# Varying an antibody Fv against a phage-associated antirepressor

The target is a phage-associated antirepressor from bacteria.

Target sequence: MINEIKVGKNNLLVREVAKLASRYGVIIGEKRLWNILREWGLIFKNSTEPKQCGVDRGYFIVIEGFAQNGQYRFPFYTTRVTPKGQEYIINRIRLMDSEEFIIED

Starting Fv, with heavy (HC) and light (LC) chains each numbered sequentially: VH: QVQLVQSGAEVKKPGSSVKVSCKASGYNFIKHDISWVRQAPGQGLEWMGRIDPESGGTNYAQKFQGRVTITADKSTSTAYMELSSLRSEDTAVYYCARTIILLSGQLVLPYWGQGTTVTVSS VL: QSVLTQPPSASGTPGQRVTISCSGSSSNIGLKGANWYQQLPGTAPKLLIYDSDDPYRGVPDRFSGSKSGTSASLAISGLQSEDEADYYCAATDSKTGELVFGGGIKLTVL

All structures and binding effects here are computed rather than measured, and may be mistaken.

## HC I101P and LC D54I

HC Ile101 makes a backbone hydrogen bond to target Arg94, and LC Asp54 rests against target Tyr88. Predicted binding after HC I101P and LC D54I is stronger, so this candidate becomes the running best. The pose shifts, but both contacts persist. Isoleucine may suit the aromatic ring better than a carboxylate does, and proline may stiffen CDR-H3; either could contribute.

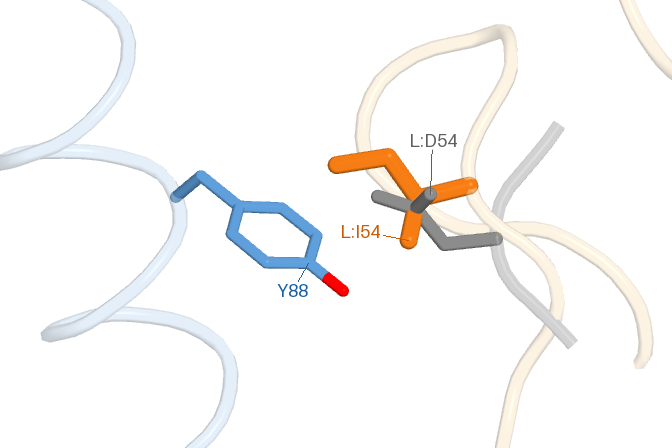
LC D54I beside target Tyr88, with the old side chain gray, the new one orange and the target blue. These views use one predicted model apiece and draw its polar contacts as dashes; the discussion ignores those that don't recur across predictions.

## HC Y27R+L107A and LC Y50R

LC Tyr50 lies against target Leu95, while HC Tyr27 and Leu107 have no lasting target contact. Note that HC Y27R+L107A with LC Y50R greatly weakens predicted affinity. In a shifted pose, LC Arg50 still meets Leu95, but HC Val108 loses it, and new contacts from HC Leu102 and Ser104 do not compensate. Placing a charge against leucine is one plausible cost.

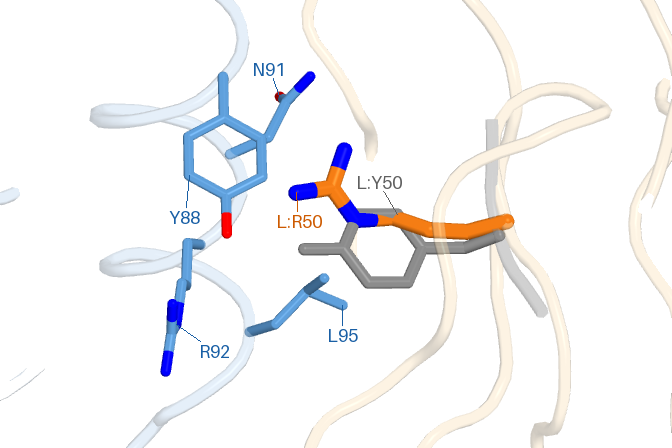
LC Y50R among target Tyr88, Asn91, Arg92 and Leu95.

## HC G26F+N28V

HC Gly26 grazes target Asp97, and HC Asn28 has no stable partner. G26F+N28V has essentially no effect on modelled binding, and the running best stands. Neither new side chain gains a contact, which probably explains the indifference.

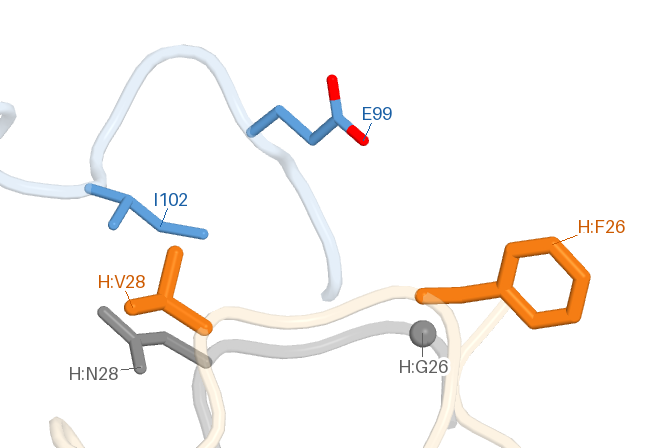
HC G26F+N28V near target Glu99 and Ile102.

## LC Y50N+Y56H

LC Tyr50 contacts target Leu95, which LC Tyr56 only brushes. The binder with Y50N+Y56H is a weaker predicted hit than the running best. Both replacements keep those contacts, but the small, polar asparagine probably covers the leucine less well than an aromatic ring.

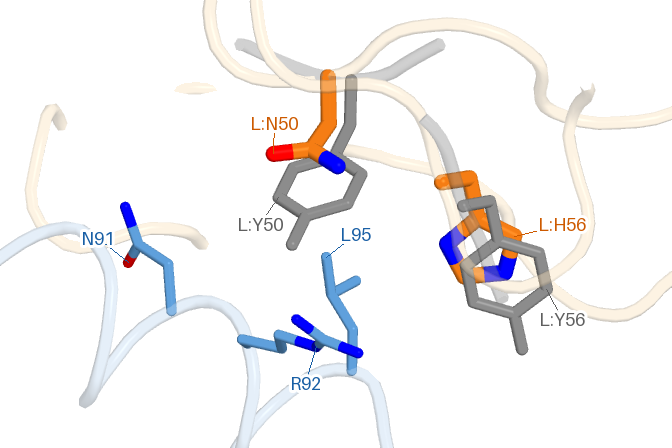
LC Y50N+Y56H with target Asn91, Arg92 and Leu95.

## HC L103F and LC K32N

HC Leu103 nestles among target Ile5, Tyr24, Glu87 and Ile90, its backbone hydrogen bonding to Ile5 and Asn91. LC Lys32 forms a salt bridge with target Glu4. The variant with HC L103F and LC K32N is expected to bind far more weakly than the running best. Phenylalanine reaches target Val7 but loses Ile5, and the salt bridge disappears. Either loss could matter.

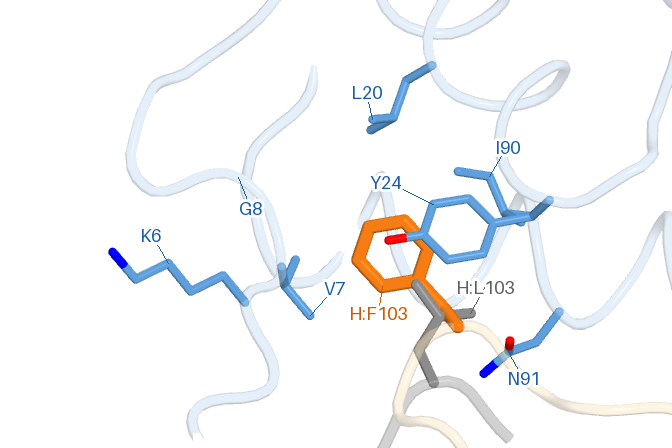
HC L103F among target Val7, Tyr24, Ile90 and Asn91.

## HC N28T+L103F

Here the change at the enclosed HC Leu103 accompanies one at HC Asn28, which has no steady contact. The N28T+L103F variant is dropped, with far worse computed binding. Phenylalanine again loses the packing and backbone bond to target Ile5. Since HC 28 tolerates valine, a poor fit of the bulky ring is the likelier cause.

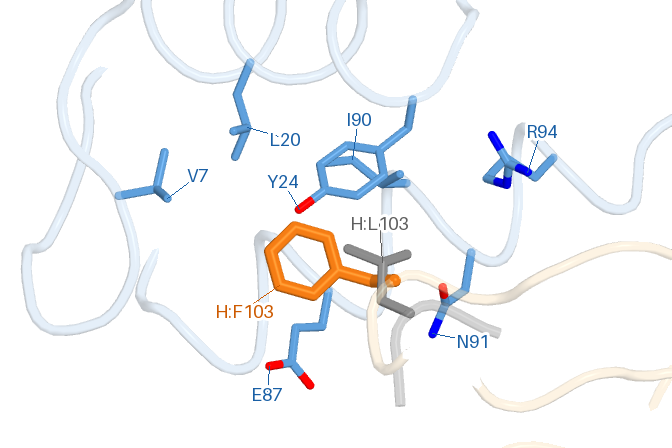
HC L103F with target Tyr24, Glu87, Ile90 and Asn91.

## HC N28T+I100P+S104R

HC Ile100 leans on target Arg94 and Leu95, HC Ser104 skims target Glu4, Ile5 and Glu87, and HC Asn28 remains unengaged. Predicted binding after N28T+I100P+S104R is far weaker. No reliable pose emerges, so contacts cannot explain this; proline may distort the loop, or arginine may crowd it.

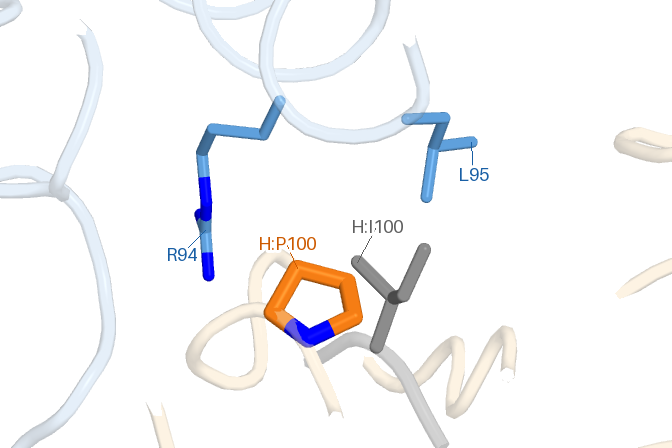
HC I100P beside target Arg94 and Leu95.

## HC S104H+G105V

HC Ser104 lightly touches target Glu4, Ile5 and Glu87, and HC Gly105 grazes target Ile2 and Asn3. Note that S104H+G105V sharply lowers predicted affinity. The binder cannot be placed with confidence. This stretch of CDR-H3 may need small residues, or backbone angles that glycine adopts easily.

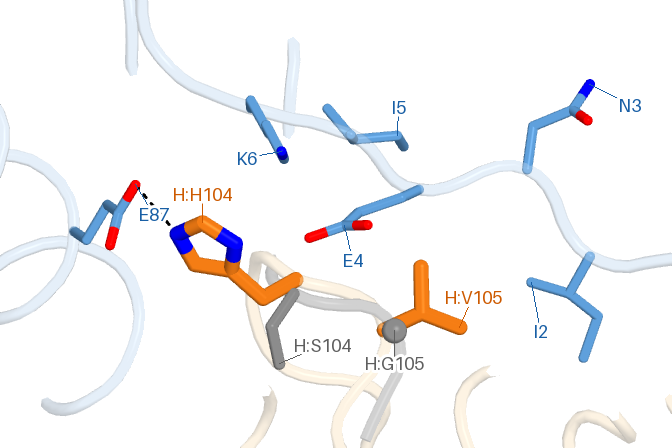
HC S104H+G105V near target Ile2 through Lys6 and Glu87.

## HC P110A and LC Y50W+I54L

HC Pro110 and LC Tyr50 both press on target Leu95, and LC Ile54 on target Tyr88. HC P110A with LC Y50W+I54L weakens modelled binding. LC Trp50 spreads across target Tyr88, Asn91, Arg92 and Leu95, and LC Leu54 retains Tyr88, but HC Ala110 scarcely reaches Leu95. Broader contact may not make up for looser packing around that leucine.

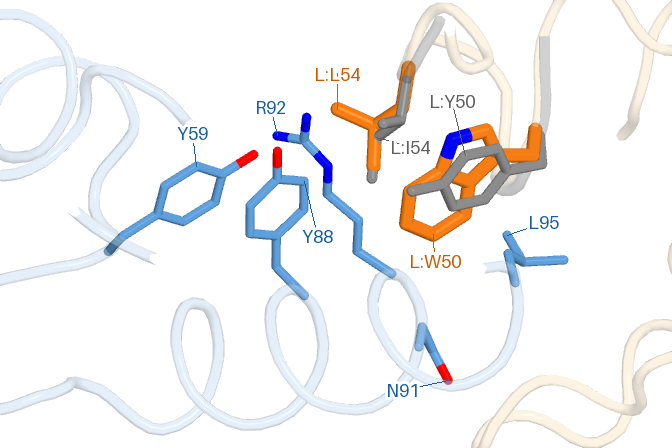
LC Y50W+I54L with target Tyr59, Tyr88, Asn91, Arg92 and Leu95.

## HC N28Y+R50Q

Neither HC Asn28 nor HC Arg50 engages the target consistently. The binder with N28Y+R50Q is predicted to be comparable to the running best and is not carried forward. HC Tyr28 now lies against target Glu99 and Ile102, a patch perhaps too peripheral to add much.

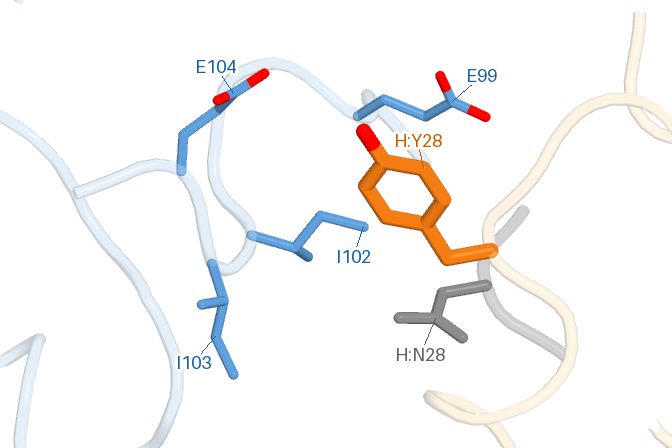
HC N28Y near target Glu99, Ile102, Ile103 and Glu104.

## HC I100N and LC D51E

HC Ile100 contacts target Arg94 and Leu95, while LC Asp51 sits near the similarly charged target Glu87. The variant with HC I100N and LC D51E is expected to bind more strongly than the running best, and replaces it. HC Asn100 keeps only Leu95, and the like charges stay close. Elsewhere, HC Leu103 gains target Arg94, and LC Arg57 hydrogen bonds to the backbone of target Leu95. The benefit may therefore be indirect, and neither change can be credited alone.

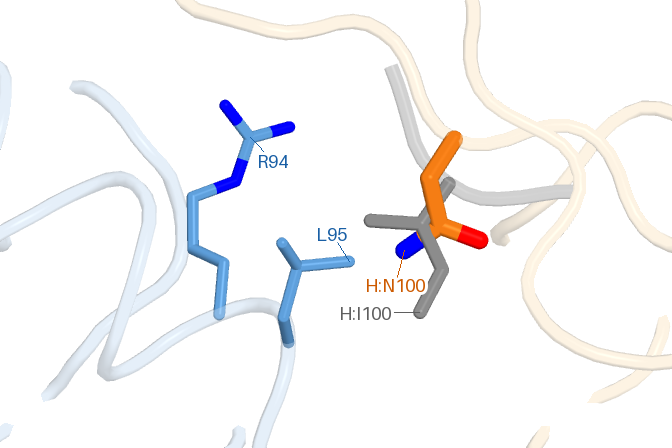
HC I100N beside target Arg94 and Leu95.

## HC I30T+E54K+P101E

HC Ile30 and Glu54 lack steady target contacts, and HC Pro101 now only brushes target Arg94. The I30T+E54K+P101E variant is a keeper: it is predicted to bind better and becomes the running best. HC Glu101 grazes target Ile2 and Arg94, the other two positions stay unengaged, and LC Arg57 gains packing against target Met96. Attraction between glutamate and Arg94 could help, although no salt bridge appears and the changes are not tested separately.

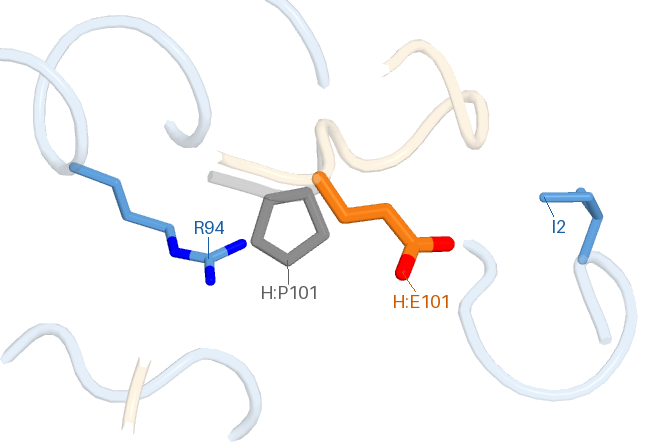
HC P101E with target Ile2 and Arg94.

## HC N28T+S104R

HC Asn28 now just reaches target Asp105, as HC Ser104 does target Glu87. Computed binding after N28T+S104R is weaker, so the running best stays. HC Arg104 forms a salt bridge with Glu87 and LC Glu51 bonds to target Asn91, but LC Tyr56 loses target Leu95 and HC Thr28 has no steady partner. Accommodating the long arginine may cost more than the new bonds return.

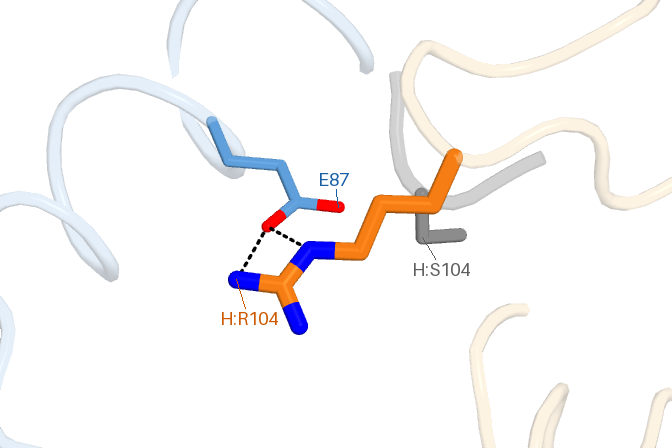
HC S104R beside target Glu87.

## HC L102V+Y111F

HC Leu102 rests on target Asn91, and HC Tyr111 both touches and hydrogen bonds to target Asp97. Note that L102V+Y111F greatly reduces predicted affinity. No dependable pose remains to inspect. Phenylalanine lacks tyrosine's hydroxyl and valine has a shorter reach than leucine, so either change could be responsible.

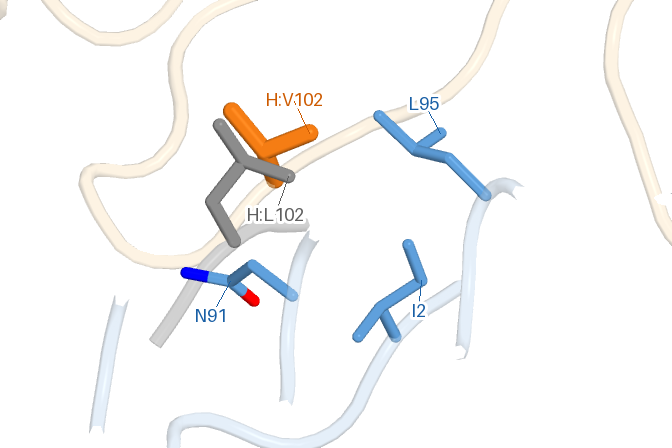
HC L102V near target Ile2, Asn91 and Leu95.

## HC R98A+L103F

HC Arg98 forms a salt bridge with target Asp97, and HC Leu103 sits among target Tyr24, Glu87, Ile90 and Asn91. R98A+L103F severely weakens modelled binding. The resulting pose is uncertain. Alanine cannot make the salt bridge, a loss that may compound a poor fit of phenylalanine.

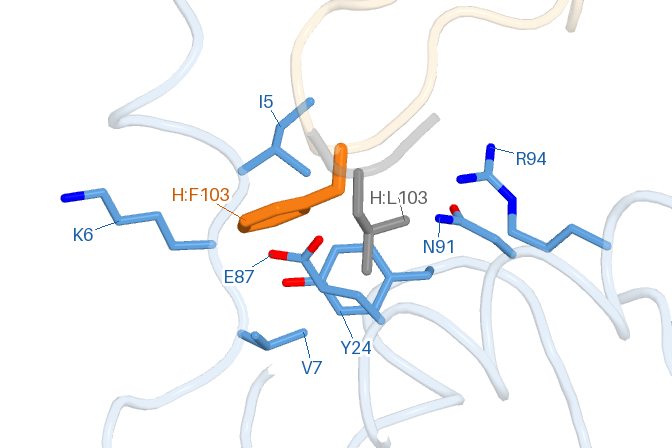
HC L103F, laid onto the earlier design's pose, with target Tyr24, Glu87, Asn91 and Arg94.

## HC K31L+V108E

HC Lys31 pairs with target Asp105 in a salt bridge, and HC Val108 skims target Leu95. The binder with K31L+V108E is a far weaker predicted hit than the running best. Its placement is unreliable, but losing a charge pair and bringing a carboxylate near leucine are both plausible penalties.

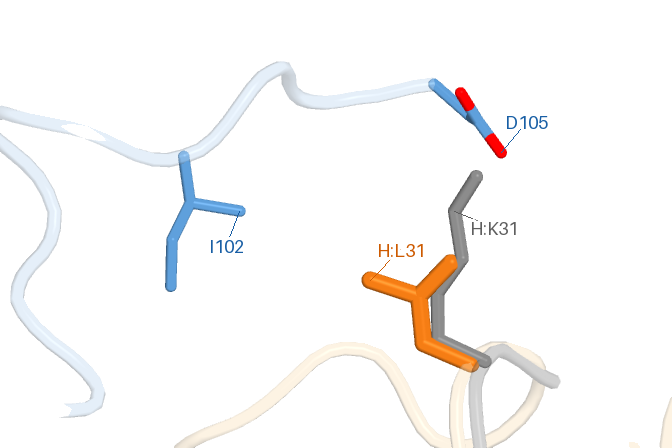
HC K31L, laid onto the earlier design's pose, with target Ile102 and Asp105.

## The resulting design

The best design overall carries HC I30T+E54K+I100N+I101E and LC D51E+D54I, with HC 101 reaching glutamate by way of proline. It is predicted to bind far better than the start, and its interface is modelled with confidence.

Final sequence: VH: QVQLVQSGAEVKKPGSSVKVSCKASGYNFTKHDISWVRQAPGQGLEWMGRIDPKSGGTNYAQKFQGRVTITADKSTSTAYMELSSLRSEDTAVYYCARTNELLSGQLVLPYWGQGTTVTVSS VL: QSVLTQPPSASGTPGQRVTISCSGSSSNIGLKGANWYQQLPGTAPKLLIYESDIPYRGVPDRFSGSKSGTSASLAISGLQSEDEADYYCAATDSKTGELVFGGGIKLTVL

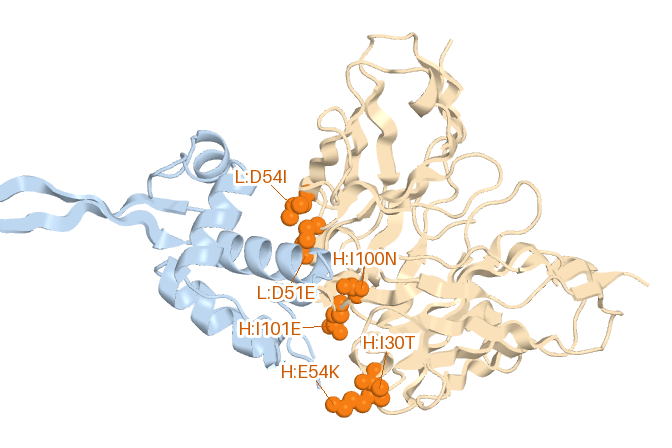
The whole final complex, with the target pale blue, the binder pale orange and side chains that differ from the start as orange spheres.

## What this target wants from a binder

The predictions favor closely fitted packing on the target's helical face. Leucine suits HC 103, among target Tyr24, Glu87, Ile90 and Asn91, with HC Leu102 alongside. Target Leu95 is surrounded by uncharged side chains: HC Asn100 and Pro110, and LC Tyr50 and Tyr56. Hydrophobic LC Ile54 covers target Tyr88.

Polar contacts complete the favored interface. HC Arg98 and Tyr111 offer target Asp97 a positive charge and a hydrogen bond, HC Lys31 pairs with target Asp105, and LC Arg57 bonds to the backbone of target Leu95 and Met96. Glutamate is accommodated at HC 101, near target Arg94.

Because every candidate combines changes, preferences at single positions remain inferences. The predictions argue most consistently against phenylalanine at HC 103, bulky residues at HC 104 and replacing LC Tyr50. More tentatively, they disfavor proline at HC 100, valine at HC 105, an acid at HC 108 and removing the partners of target Asp97 or Asp105. Larger side chains at HC 26 and 28 bring no predicted gain.